The target is an EndoU nuclease-like protein from Actinomycetes. The site bound in the models is formed mostly by strands and adjoining loops, with a small contribution from a helix, and mixes basic side chains with exposed hydrophobic ones.

Target sequence: MAKGKAGGGLIKVAMKFLKKADFQRAKRAAPHRLEPHQLKHMLQGSAGTTHWNGLRSGPGKYGPRTGYHYRPGGQDIPGRRILPPPNKTHPSGAYDVRTQFEVDQSKAKDGSKMVWSDKKGPGGSSTFFPDHWTPQQIDGAVSGAFKNGTKNADGTWTGMGPDGLTISGRYDTNNGGIVTAFPVI

The binder is an antibody Fv with the starting sequences: VH: EVQLVQSGAEVKKPGESLKISCQAFGYNIAISSIEWIRQMPGQGLEWIGLISPMFSYTNYNENFKGQATLSADKSSSTAYLQWSSLKASDTAMYFCARNIFFDDDDDGLDYWGQGTMVTVSS VL: DVVMTQTPLSLPVTPGEPASISCTSGQSSLYDDDDADLHWYLQKPGQSPKLLIYKDSIRDSGVPDRFSGSGSGTDFTLKISRVEAEDVGVYFCSQSSQNSSTFGQGTKLEIK

In silico complex, binder last:
Amino acid sequence: MAKGKAGGGLIKVAMKFLKKADFQRAKRAAPHRLEPHQLKHMLQGSAGTTHWNGLRSGPGKYGPRTGYHYRPGGQDIPGRRILPPPNKTHPSGAYDVRTQFEVDQSKAKDGSKMVWSDKKGPGGSSTFFPDHWTPQQIDGAVSGAFKNGTKNADGTWTGMGPDGLTISGRYDTNNGGIVTAFPVI
Amino acid sequence: EVQLVQSGAEVKKPGESLKISCQAFGYNIAISSIEWIRQMPGQGLEWIGLISPMFSYTNYNENFKGQATLSADKSSSTAYLQWSSLKASDTAMYFCARNIFFDDDDDGLDYWGQGTMVTVSS
Amino acid sequence: DVVMTQTPLSLPVTPGEPASISCTSGQSSLYDDDDADLHWYLQKPGQSPKLLIYKDSIRDSGVPDRFSGSGSGTDFTLKISRVEAEDVGVYFCSQSSQNSSTFGQGTKLEIK
């Protein structure tokens, strides 16, 4: 299969959307919005490593094989894959499906060993925003769902996005800003 | 403010079935796993299984497959444990507990129900 | 069956003295630490278990700083620097992967 516009081109569009100056202007207008690194984590995921000695992550780091909620044009980005068919679909076009990350198995005695491992969490699955949404539509949907949603004392939140799609995640109870978001189907 | 509230104690006869409820308050149950654990009198904790309503996912301790069935109703924010064909050895305290998953964290079983005592006797 | 082994199983302590509880994870879970985290729970007499320490060393909200957790590899330790009467109960270690949990046998801490 040839590399298509959906894979390479959509990654470039997502990276332009993450430009600091544009985010800082939007952040000042809606301070609850995701920071660029949080949005990158949500869309692309974080492979991260937790060594067998119990370290998961340090300050400002995500846990291993977390995130990844967007497949632009229906294509996986490098180092990520889904294992079809989806477990569920939503009328909006959102879906949940078994998801794997390519990670460095640092336990290998003879050097790095790249392996495919399930996403951390129940059933090794992730939920995905509709493939045809743009990153700007995702950011807008998340911000709108959060603004009009319920923020719980335990740092979780839930709100309604476009097309009846429930969106949930975590927020920082100290500053009120979104930390992560994902579709709930 | 997060709370898991279980249904009341039950006295059962061998061969009867059981259905225990666990109602979640103060958060969206769909974004958590609800895990079920039992404790026979004077003994430790036995993991029964978990349900993730979001992913329609269940996983069971092999020792309890065929006996335990987990379900959830997101609209009532309630998870259920069903147990078929009870034996006297199923006499135990049954707990629900939540494991809320985040893209960046795993906080263990941070909230537990109060427990449901189930006594199975002839 | 993945086995979490706790020692000791019974721990009588004089108030004010330190206490230490060990937990060892089974060999089969060692090589994929990404999927599992180590937690500690306390079940006081007549109560439900309550989360004490998660991810081997982080105290849950409201847990006194006399409790500490540490460990690496398959070996984990819960320490109480000065035992108080309210610390009586059964301590469980647990390994959780969000797909399952496995509990140690429990350590009953009681006042001598």
């Amino acid at each position: 299969m040839a590399k298509g516009k959906a894979g390479g081109g959509l990654i470039k569009v997502a990276m332009k959307f993450l430009k600091k100056a544009d985010f800082q202007r939007a952040k000042r207008a809606a301070p609850h919005r995701l920071e660029p690194h949080q949005l990158k984590h949500m869309l692309q995921g974080s492979a991260g490593t937790t060594h067998w000695n119990g370290l998961r992550s340090g300050p400002g780091k995500y846990g291993p094989r977390t995130g990844y909620h967007y497949r632009p044009g229906g294509q996986d980005i490098p180092g990520r894959r889904i294992l079809p068919p989806p477990n569920k679909t939503h009328p909006s076009g959102a879906y949940d499906v078994r998801t794997q990350f390519e990670v460095d198995q640092s336990k290998a005695k003879d050097g790095s060993k790249m392996v495919w491992s399930d996403k951390k969490g129940p059933g090794g699955s992730s939920t995905f925003f509709p493939d045809h949404w743009t990153p700007q539509q995702i950011d807008g949907a998340v911000s709108g769902a959060f603004k009009n949603g319920t923020k719980n004392a335990d740092g979780t939140w839930t709100g309604m996005g476009p097309d009846g799609l429930t969106i949930s995640g975590r927020y920082d109870t100290n500053n009120g800003g979104i930390v992560t978001a994902f579709p709930v189907i | 403010e997060v709370q898991l509230v279980q249904s009341g104690a039950e006295v059962k006869k061998p061969g009867e079935s059981l259905k225990i409820s666990c109602q979640a308050f103060g958060y969206n149950i769909a974004i958590s796993s609800i895990e079920w654990i039992r404790q026979m009198p004077g003994q430790g904790l036995e993991w029964i299984g978990l349900i993730s309503p979001m992913f329609s996912y269940t996983n069971y301790n092999e020792n309890f497959k065929g006996q335990a069935t987990l379900s959830a109703d997101k609209s009532s924010s309630t998870a259920y444990l069903q147990w078929s064909s009870l034996k006297a050895s199923d006499t135990a305290m049954y707990f629900c507990a939540r494991n809320i998953f985040f893209d960046d964290d795993d906080d263990g079983l941070d909230y537990w129900g109060q427990g449901t005592m189930v006594t199975v006797s002839s | 069956d993945v086995v979490m082994t706790q020692t000791p199983l019974s721990l009588p302590v004089t108030p004010g003295e330190p206490a230490s509880i060990s937990c060892t994870s089974g060999q089969s879970s060692l090589y994929d630490d990404d999927d599992a985290d180590l937690h500690w729970y306390l079940q006081k007499p007549g109560q439900s278990p309550k989360l004490l320490i998660y991810k081997d060393s982080i105290r849950d909200s409201g847990v006194p700083d006399r409790f500490s957790g540490s460990g690496s590899g398959t070996d984990f330790t819960l320490k109480i620097s000065r035992v108080e009467a309210e610390d009586v109960g059964v301590y469980f270690c647990s390994q959780s992967s969000q797909n399952s949990s496995t509990f140690g046998q429990g350590t009953k801490l009681e006042i001598k």

Every structure here is a model, and every statement about binding is a prediction drawn from it, not a measurement. Binder residues are marked HC (heavy chain) or LC (light chain) and numbered sequentially along each chain; unmarked residues belong to the target. Each variant is made from, and compared with, the best design so far, called the template.

The first variant changes HC Asp103 to Leu and HC Asp104 to Met in CDR-H3. HC Asp103 forms a salt bridge with Lys119, hydrogen-bonds with Thr66, Gly67 and His69, and lies against His41 and Thr180. HC Asp104 pairs with Arg170 and touches Tyr62. Modelled with the target, this variant is seemingly a far weaker binder. It has no reliable pose, plausibly because hydrophobic side chains cannot satisfy the polar partners of the two carboxylates.

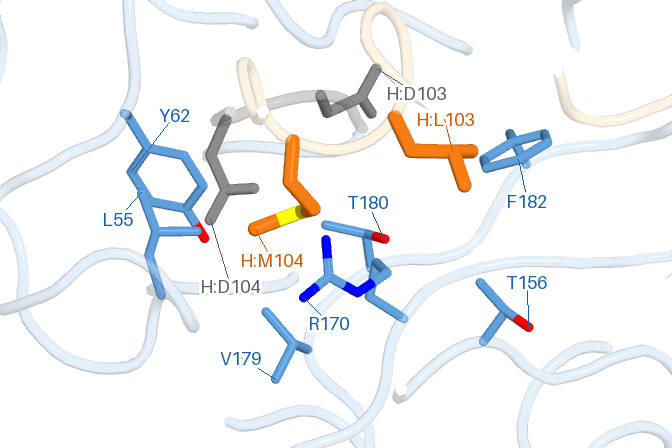
HC Asp103 to Leu and HC Asp104 to Met near Tyr62, Arg170, Thr180 and Phe182, with old side chains gray, new ones orange and target residues blue. Only one of the repeated predictions is pictured each time, with dashes for its possible hydrogen bonds; only those that persist from model to model count as bonds in the text.

HC Ser52 to Asp is next combined with HC Asp103 to Tyr. The serine, in CDR-H2, rests on Pro122, while the aspartate holds the polar network around His69 and Lys119. Against the template, the pair likely loses heavily on predicted binding. The complex cannot be modelled with confidence. Either a charge beside Pro122 or a bulky ring in the polar network could be responsible.

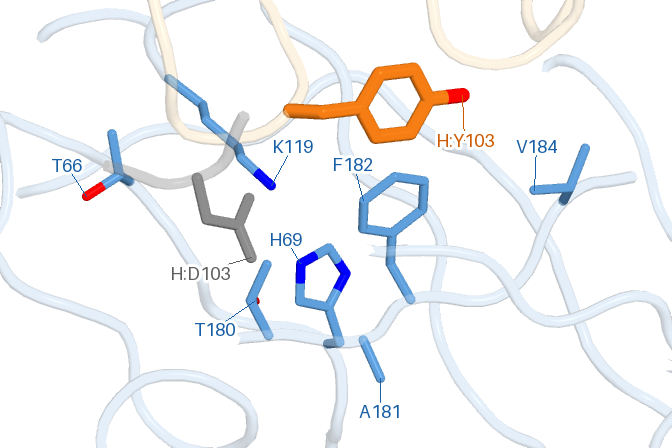
HC Asp103 to Tyr, laid onto the template's pose, near Thr66, His69, Lys119 and Thr180.

HC Asp104 to Gly and LC Asp37 to Thr (CDR-L1) replace the salt-bridge partners of Arg170 and Lys120, respectively. Predicted affinity after these substitutions is about unchanged, and the template stays. The glycine only grazes Thr66, Lys120 and Gly121. LC Thr37 and LC Lys55 meet Trp52, and LC Asp60 pairs with Arg56. These new contacts may offset the lost salt bridges.

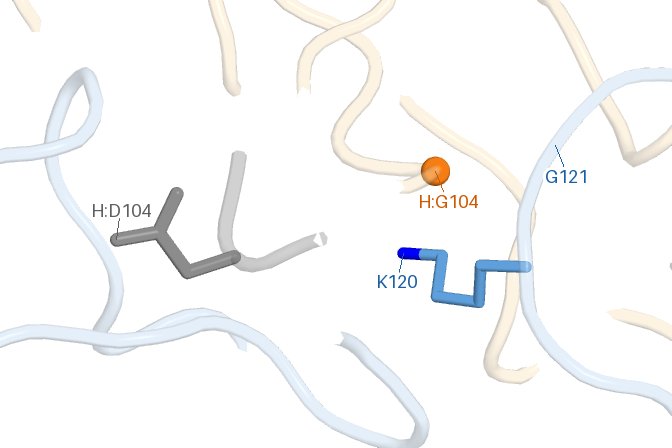
HC Asp104 to Gly near Lys120 and Gly121, with the template laid onto the variant's pose.

Another variant joins HC Asp103 to Tyr with LC Tyr31 to Leu, changing the partner of His69 and Lys119 along with a CDR-L1 ring that leans on Lys107. If both are made, the binder is expected to bind far worse. No dependable pose emerges. Replacement of HC Asp103 is common to all the large losses so far, which suggests that its carboxylate is needed.

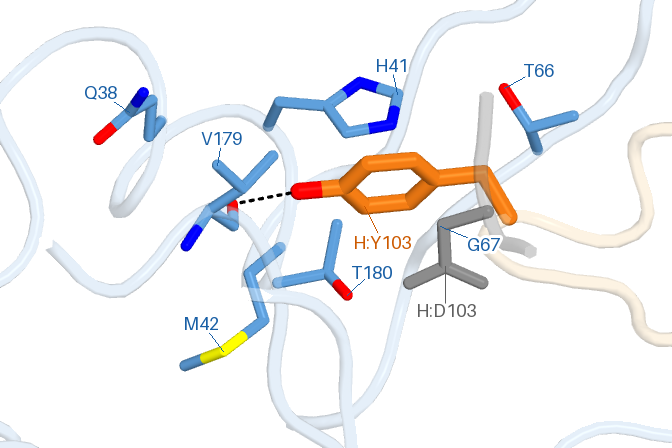
HC Asp103 to Tyr near His41, Thr66, Gly67 and Thr180.

LC Asn99 to Thr alters a CDR-L3 residue in light contact with Gly121, Pro122 and Gly123. In the modelled complex, this variant appears to be a weaker binder. Threonine brushes the same residues, so the contacts do not explain the loss.

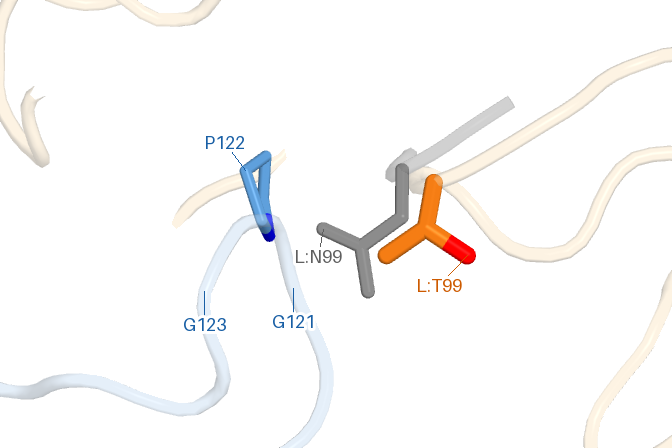
LC Asn99 to Thr beside Gly121, Pro122 and Gly123.

In CDR-H2, HC Ser56 to Val accompanies HC Tyr57 to Trp. The serine just reaches Lys88, and the tyrosine lies over Pro122 and Gly123. Compared with the template, this variant is predicted to lose on binding by a wide margin. Its placement is uncertain. The larger indole may fit this turn poorly, or the branched valine may strain the binder's loop.

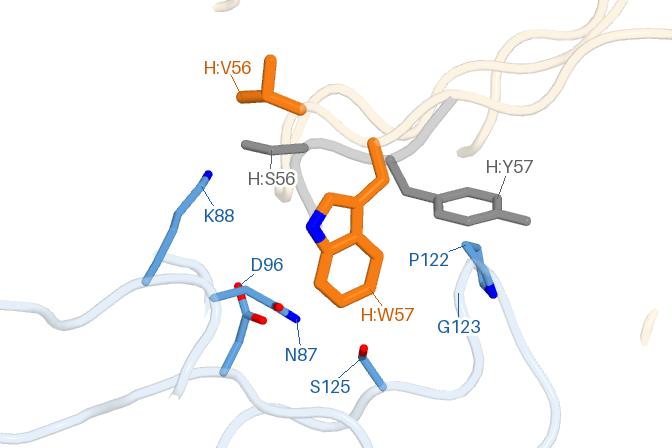
HC Tyr57 to Trp and HC Ser56 to Val, laid onto the template's pose, near Lys88, Asp96, Pro122 and Gly123.

HC Asn28 to Leu (CDR-H1) is made together with HC Ile100 to Leu (CDR-H3). The asparagine skims Thr158 and Ser168, and the isoleucine sits against Thr156. Computed affinity after the two substitutions is improved, and the variant becomes the template. HC Leu28 now packs against Val184, HC Leu100 keeps the Thr156 contact, and HC Phe101 gains one with Gly121. Added hydrophobic burial at Val184 is a plausible cause, although neither substitution is tested alone.

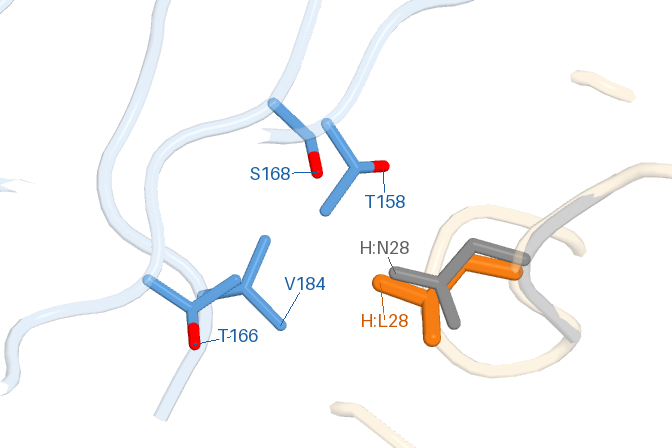
HC Asn28 to Leu near Thr158, Thr166, Ser168 and Val184.

HC Gly26 to Phe (CDR-H1) and LC Asn99 to Leu change residues with only glancing contacts, to Asn152 and the Gly121 to Gly123 turn, respectively. With both in place, the binder is expected to bind worse. The phenylalanine still scarcely reaches Asn152, and the leucine has no persistent target contact. Together with the threonine result, this hints that asparagine suits LC position 99, though the loss of the glycine may also contribute.

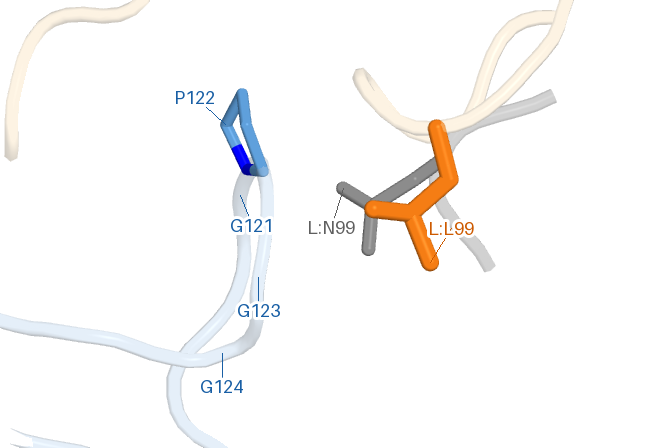
LC Asn99 to Leu near Gly121, Pro122, Gly123 and Gly124.

HC Tyr57 to Phe is paired with HC Asp106 to Pro. The tyrosine covers Pro122 and Gly123, while the CDR-H3 aspartate makes marginal contact with Lys120. Modelled in complex, the variant is seemingly a stronger binder, and both substitutions are carried forward. HC Phe57 keeps the ring's contacts, HC Pro106 settles against Lys120, and LC Gln98 gains hydrogen bonds to the backbone of Lys119 and Gly121. LC Asp35 loses its salt bridge with Arg65. Proline may stiffen CDR-H3 in a useful shape, but its effect cannot be separated from removal of the tyrosine hydroxyl.

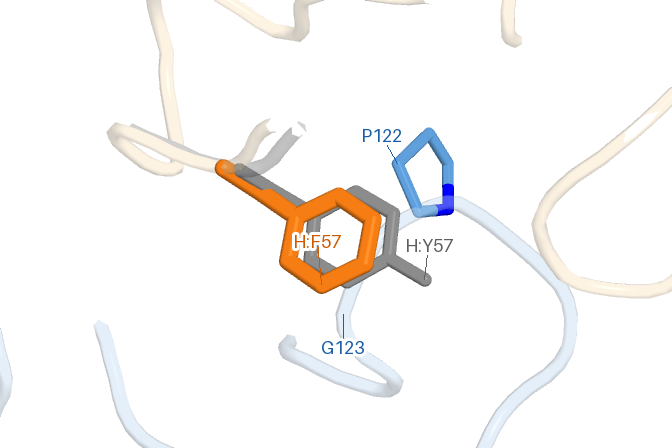
HC Tyr57 to Phe beside Pro122 and Gly123.

The next variant changes HC Ser56 to Phe and HC Phe101 to Ile. The serine is at the fringe of Lys88, and the CDR-H3 phenylalanine spans Lys120, Gly121 and Pro122. Against the template, it likely ties on predicted binding and is not kept. HC Phe56 packs against Lys88, but HC Ile101 retains only Pro122. HC Met54 loses its backbone hydrogen bond to Lys88, and HC Phe55 withdraws from Asp96 and Thr127. Gains and losses may roughly cancel.

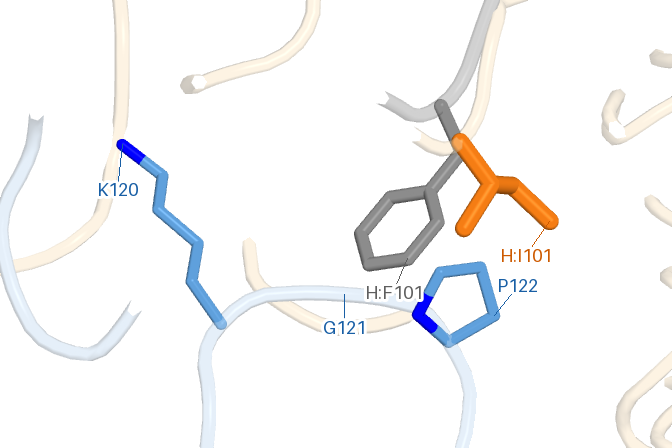
HC Phe101 to Ile beside Lys120, Gly121 and Pro122.

HC Ile31 to Phe comes with HC Asp105 to His. The CDR-H1 isoleucine sits on Thr156 and Phe182, and the aspartate lightly touches Lys61, Gly63, Thr66 and Lys120. Predicted affinity after these changes is greatly reduced. No trustworthy pose is found. The ring may be too large for the isoleucine's space, and removing a negative charge near two lysines could add to the cost.

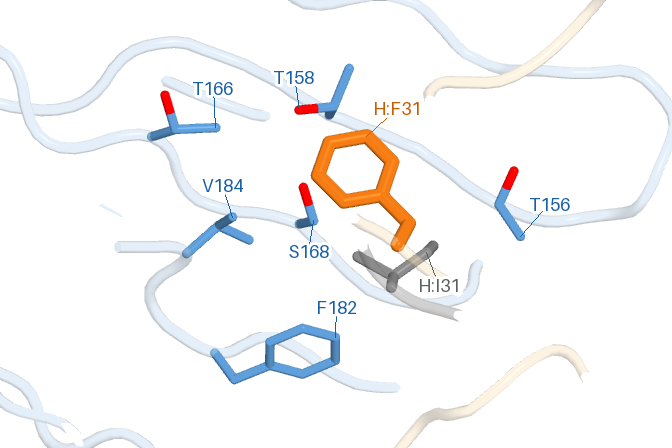
HC Ile31 to Phe near Thr156, Thr158, Phe182 and Val184.

LC Tyr31 to Leu is then made alone, in a template where the tyrosine only grazes Arg65. With this substitution, the binder is expected to bind about equally well, and the template is retained. The leucine makes similarly faint contact with Gln105. This tolerance points to HC Asp103 to Tyr as the cause of the earlier paired loss, although the template has since changed.

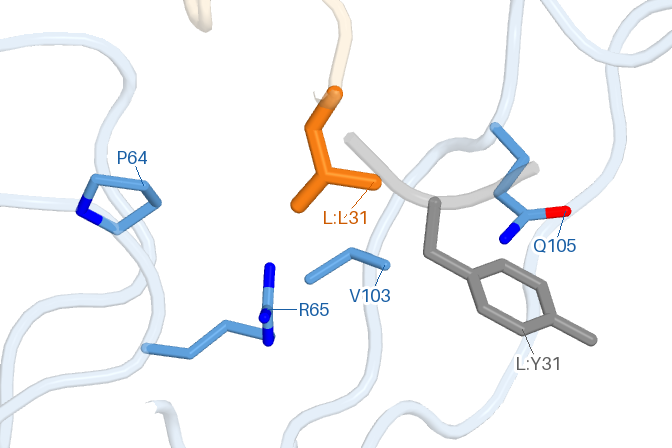
LC Tyr31 to Leu near Pro64, Arg65, Val103 and Gln105, with the template laid onto the variant's pose.

HC Ile31 to Phe is also combined with HC Arg98 to Lys. The isoleucine contacts Thr156 and Phe182, and the arginine, at the base of CDR-H3, forms a salt bridge with Asp154. The modelled variant seems a much weaker binder. Its pose is unresolved. Since lysine preserves the charge and both HC Phe31 variants fare badly, crowding by the ring is the simplest inference, though the arginine may matter too.

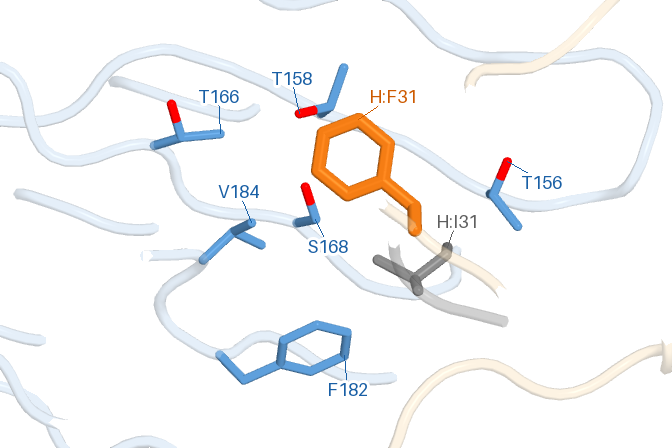
HC Ile31 to Phe among Thr156, Thr166, Ser168 and Phe182.

HC Ser33 to Leu enlarges a CDR-H1 residue that just reaches Pro122. Relative to the template, it likely loses on computed binding. The leucine packs against Pro122 and new salt bridges appear elsewhere, while HC Asp104 loses contact with Thr180. The contacts offer no clear explanation, and they show that a busier interface need not be a better one.

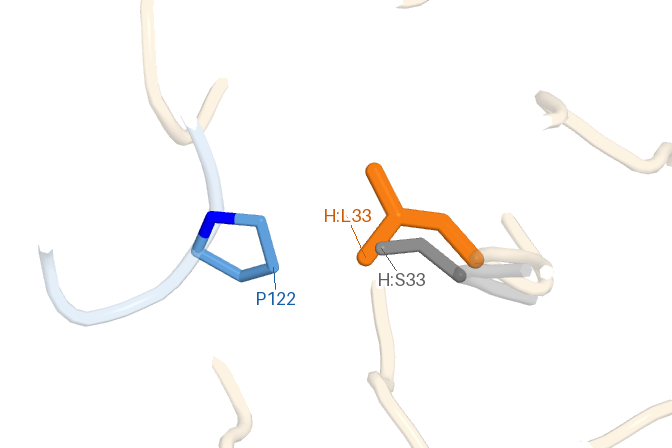
HC Ser33 to Leu beside Pro122.

HC Phe55 to His changes a CDR-H2 ring lying against Asp96, Ser125, Ser126 and Thr127. Predicted affinity after this substitution is improved, and the variant becomes the template. The histidine stays against Asp96 and Ser125 and adds a hydrogen bond to Asp96. Nearby, the HC Pro53 backbone bonds to Lys88 and HC Met54 contacts Phe182. A ring able to form hydrogen bonds probably suits this acidic, hydroxyl-rich patch better than a nonpolar one.

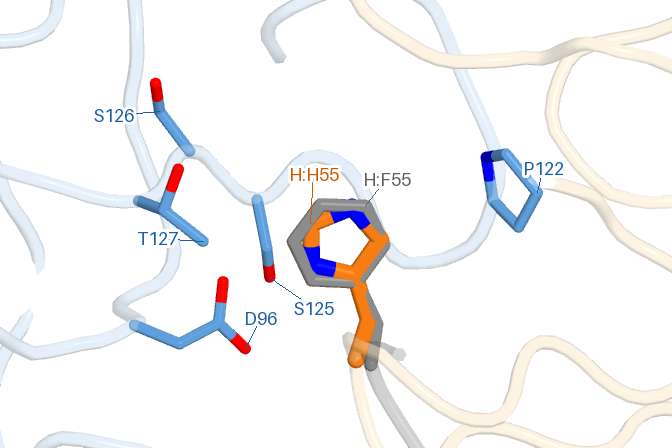
HC Phe55 to His near Asp96, Ser125, Ser126 and Thr127.

The best design overall carries HC Asn28 to Leu, HC Phe55 to His, HC Tyr57 to Phe, HC Ile100 to Leu and HC Asp106 to Pro, with the LC unchanged. Its interface is modelled with confidence, and it is predicted to bind far better than the starting design.

Final sequences: VH: EVQLVQSGAEVKKPGESLKISCQAFGYLIAISSIEWIRQMPGQGLEWIGLISPMHSFTNYNENFKGQATLSADKSSSTAYLQWSSLKASDTAMYFCARNLFFDDDPDGLDYWGQGTMVTVSS VL: DVVMTQTPLSLPVTPGEPASISCTSGQSSLYDDDDADLHWYLQKPGQSPKLLIYKDSIRDSGVPDRFSGSGSGTDFTLKISRVEAEDVGVYFCSQSSQNSSTFGQGTKLEIK

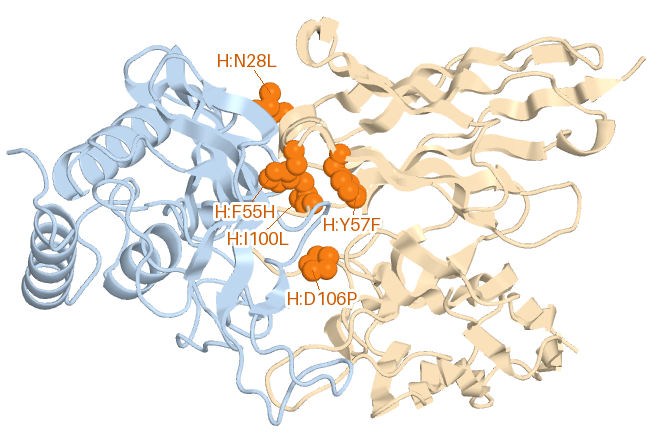
The whole final complex, with the target pale blue, the binder pale orange and the side chains that differ from the start as orange spheres.

The predictions favor a binder with aspartate at HC position 103, hydrogen-bonded to His41, His69 and the Gly67 backbone. Other acidic residues in CDR-H3 and CDR-L1 meet Lys61, Arg65, Lys107, Lys120 and Arg170, although HC Asp104 and LC Asp37 can be replaced together at little predicted cost. HC Arg98 supplies the opposite charge for Asp154. The patch around Phe182 and Val184 appears to suit medium-sized hydrophobic side chains, namely HC Leu28, HC Ile31 and HC Met54, whereas Asp96 favors the polar ring of HC His55, the only gain traced to a single substitution. The loop from Lys119 to Gly123 is held by packing from HC Phe57, HC Phe101 and HC Pro106, and by hydrogen bonds to its backbone from LC Gln98 and LC Asn99.

The predictions disfavor leucine in place of the small HC Ser33 and threonine in place of LC Asn99. On the evidence of paired substitutions only, they also argue against hydrophobic or aromatic replacements for HC Asp103, phenylalanine at HC position 31, and HC Val56 combined with HC Trp57.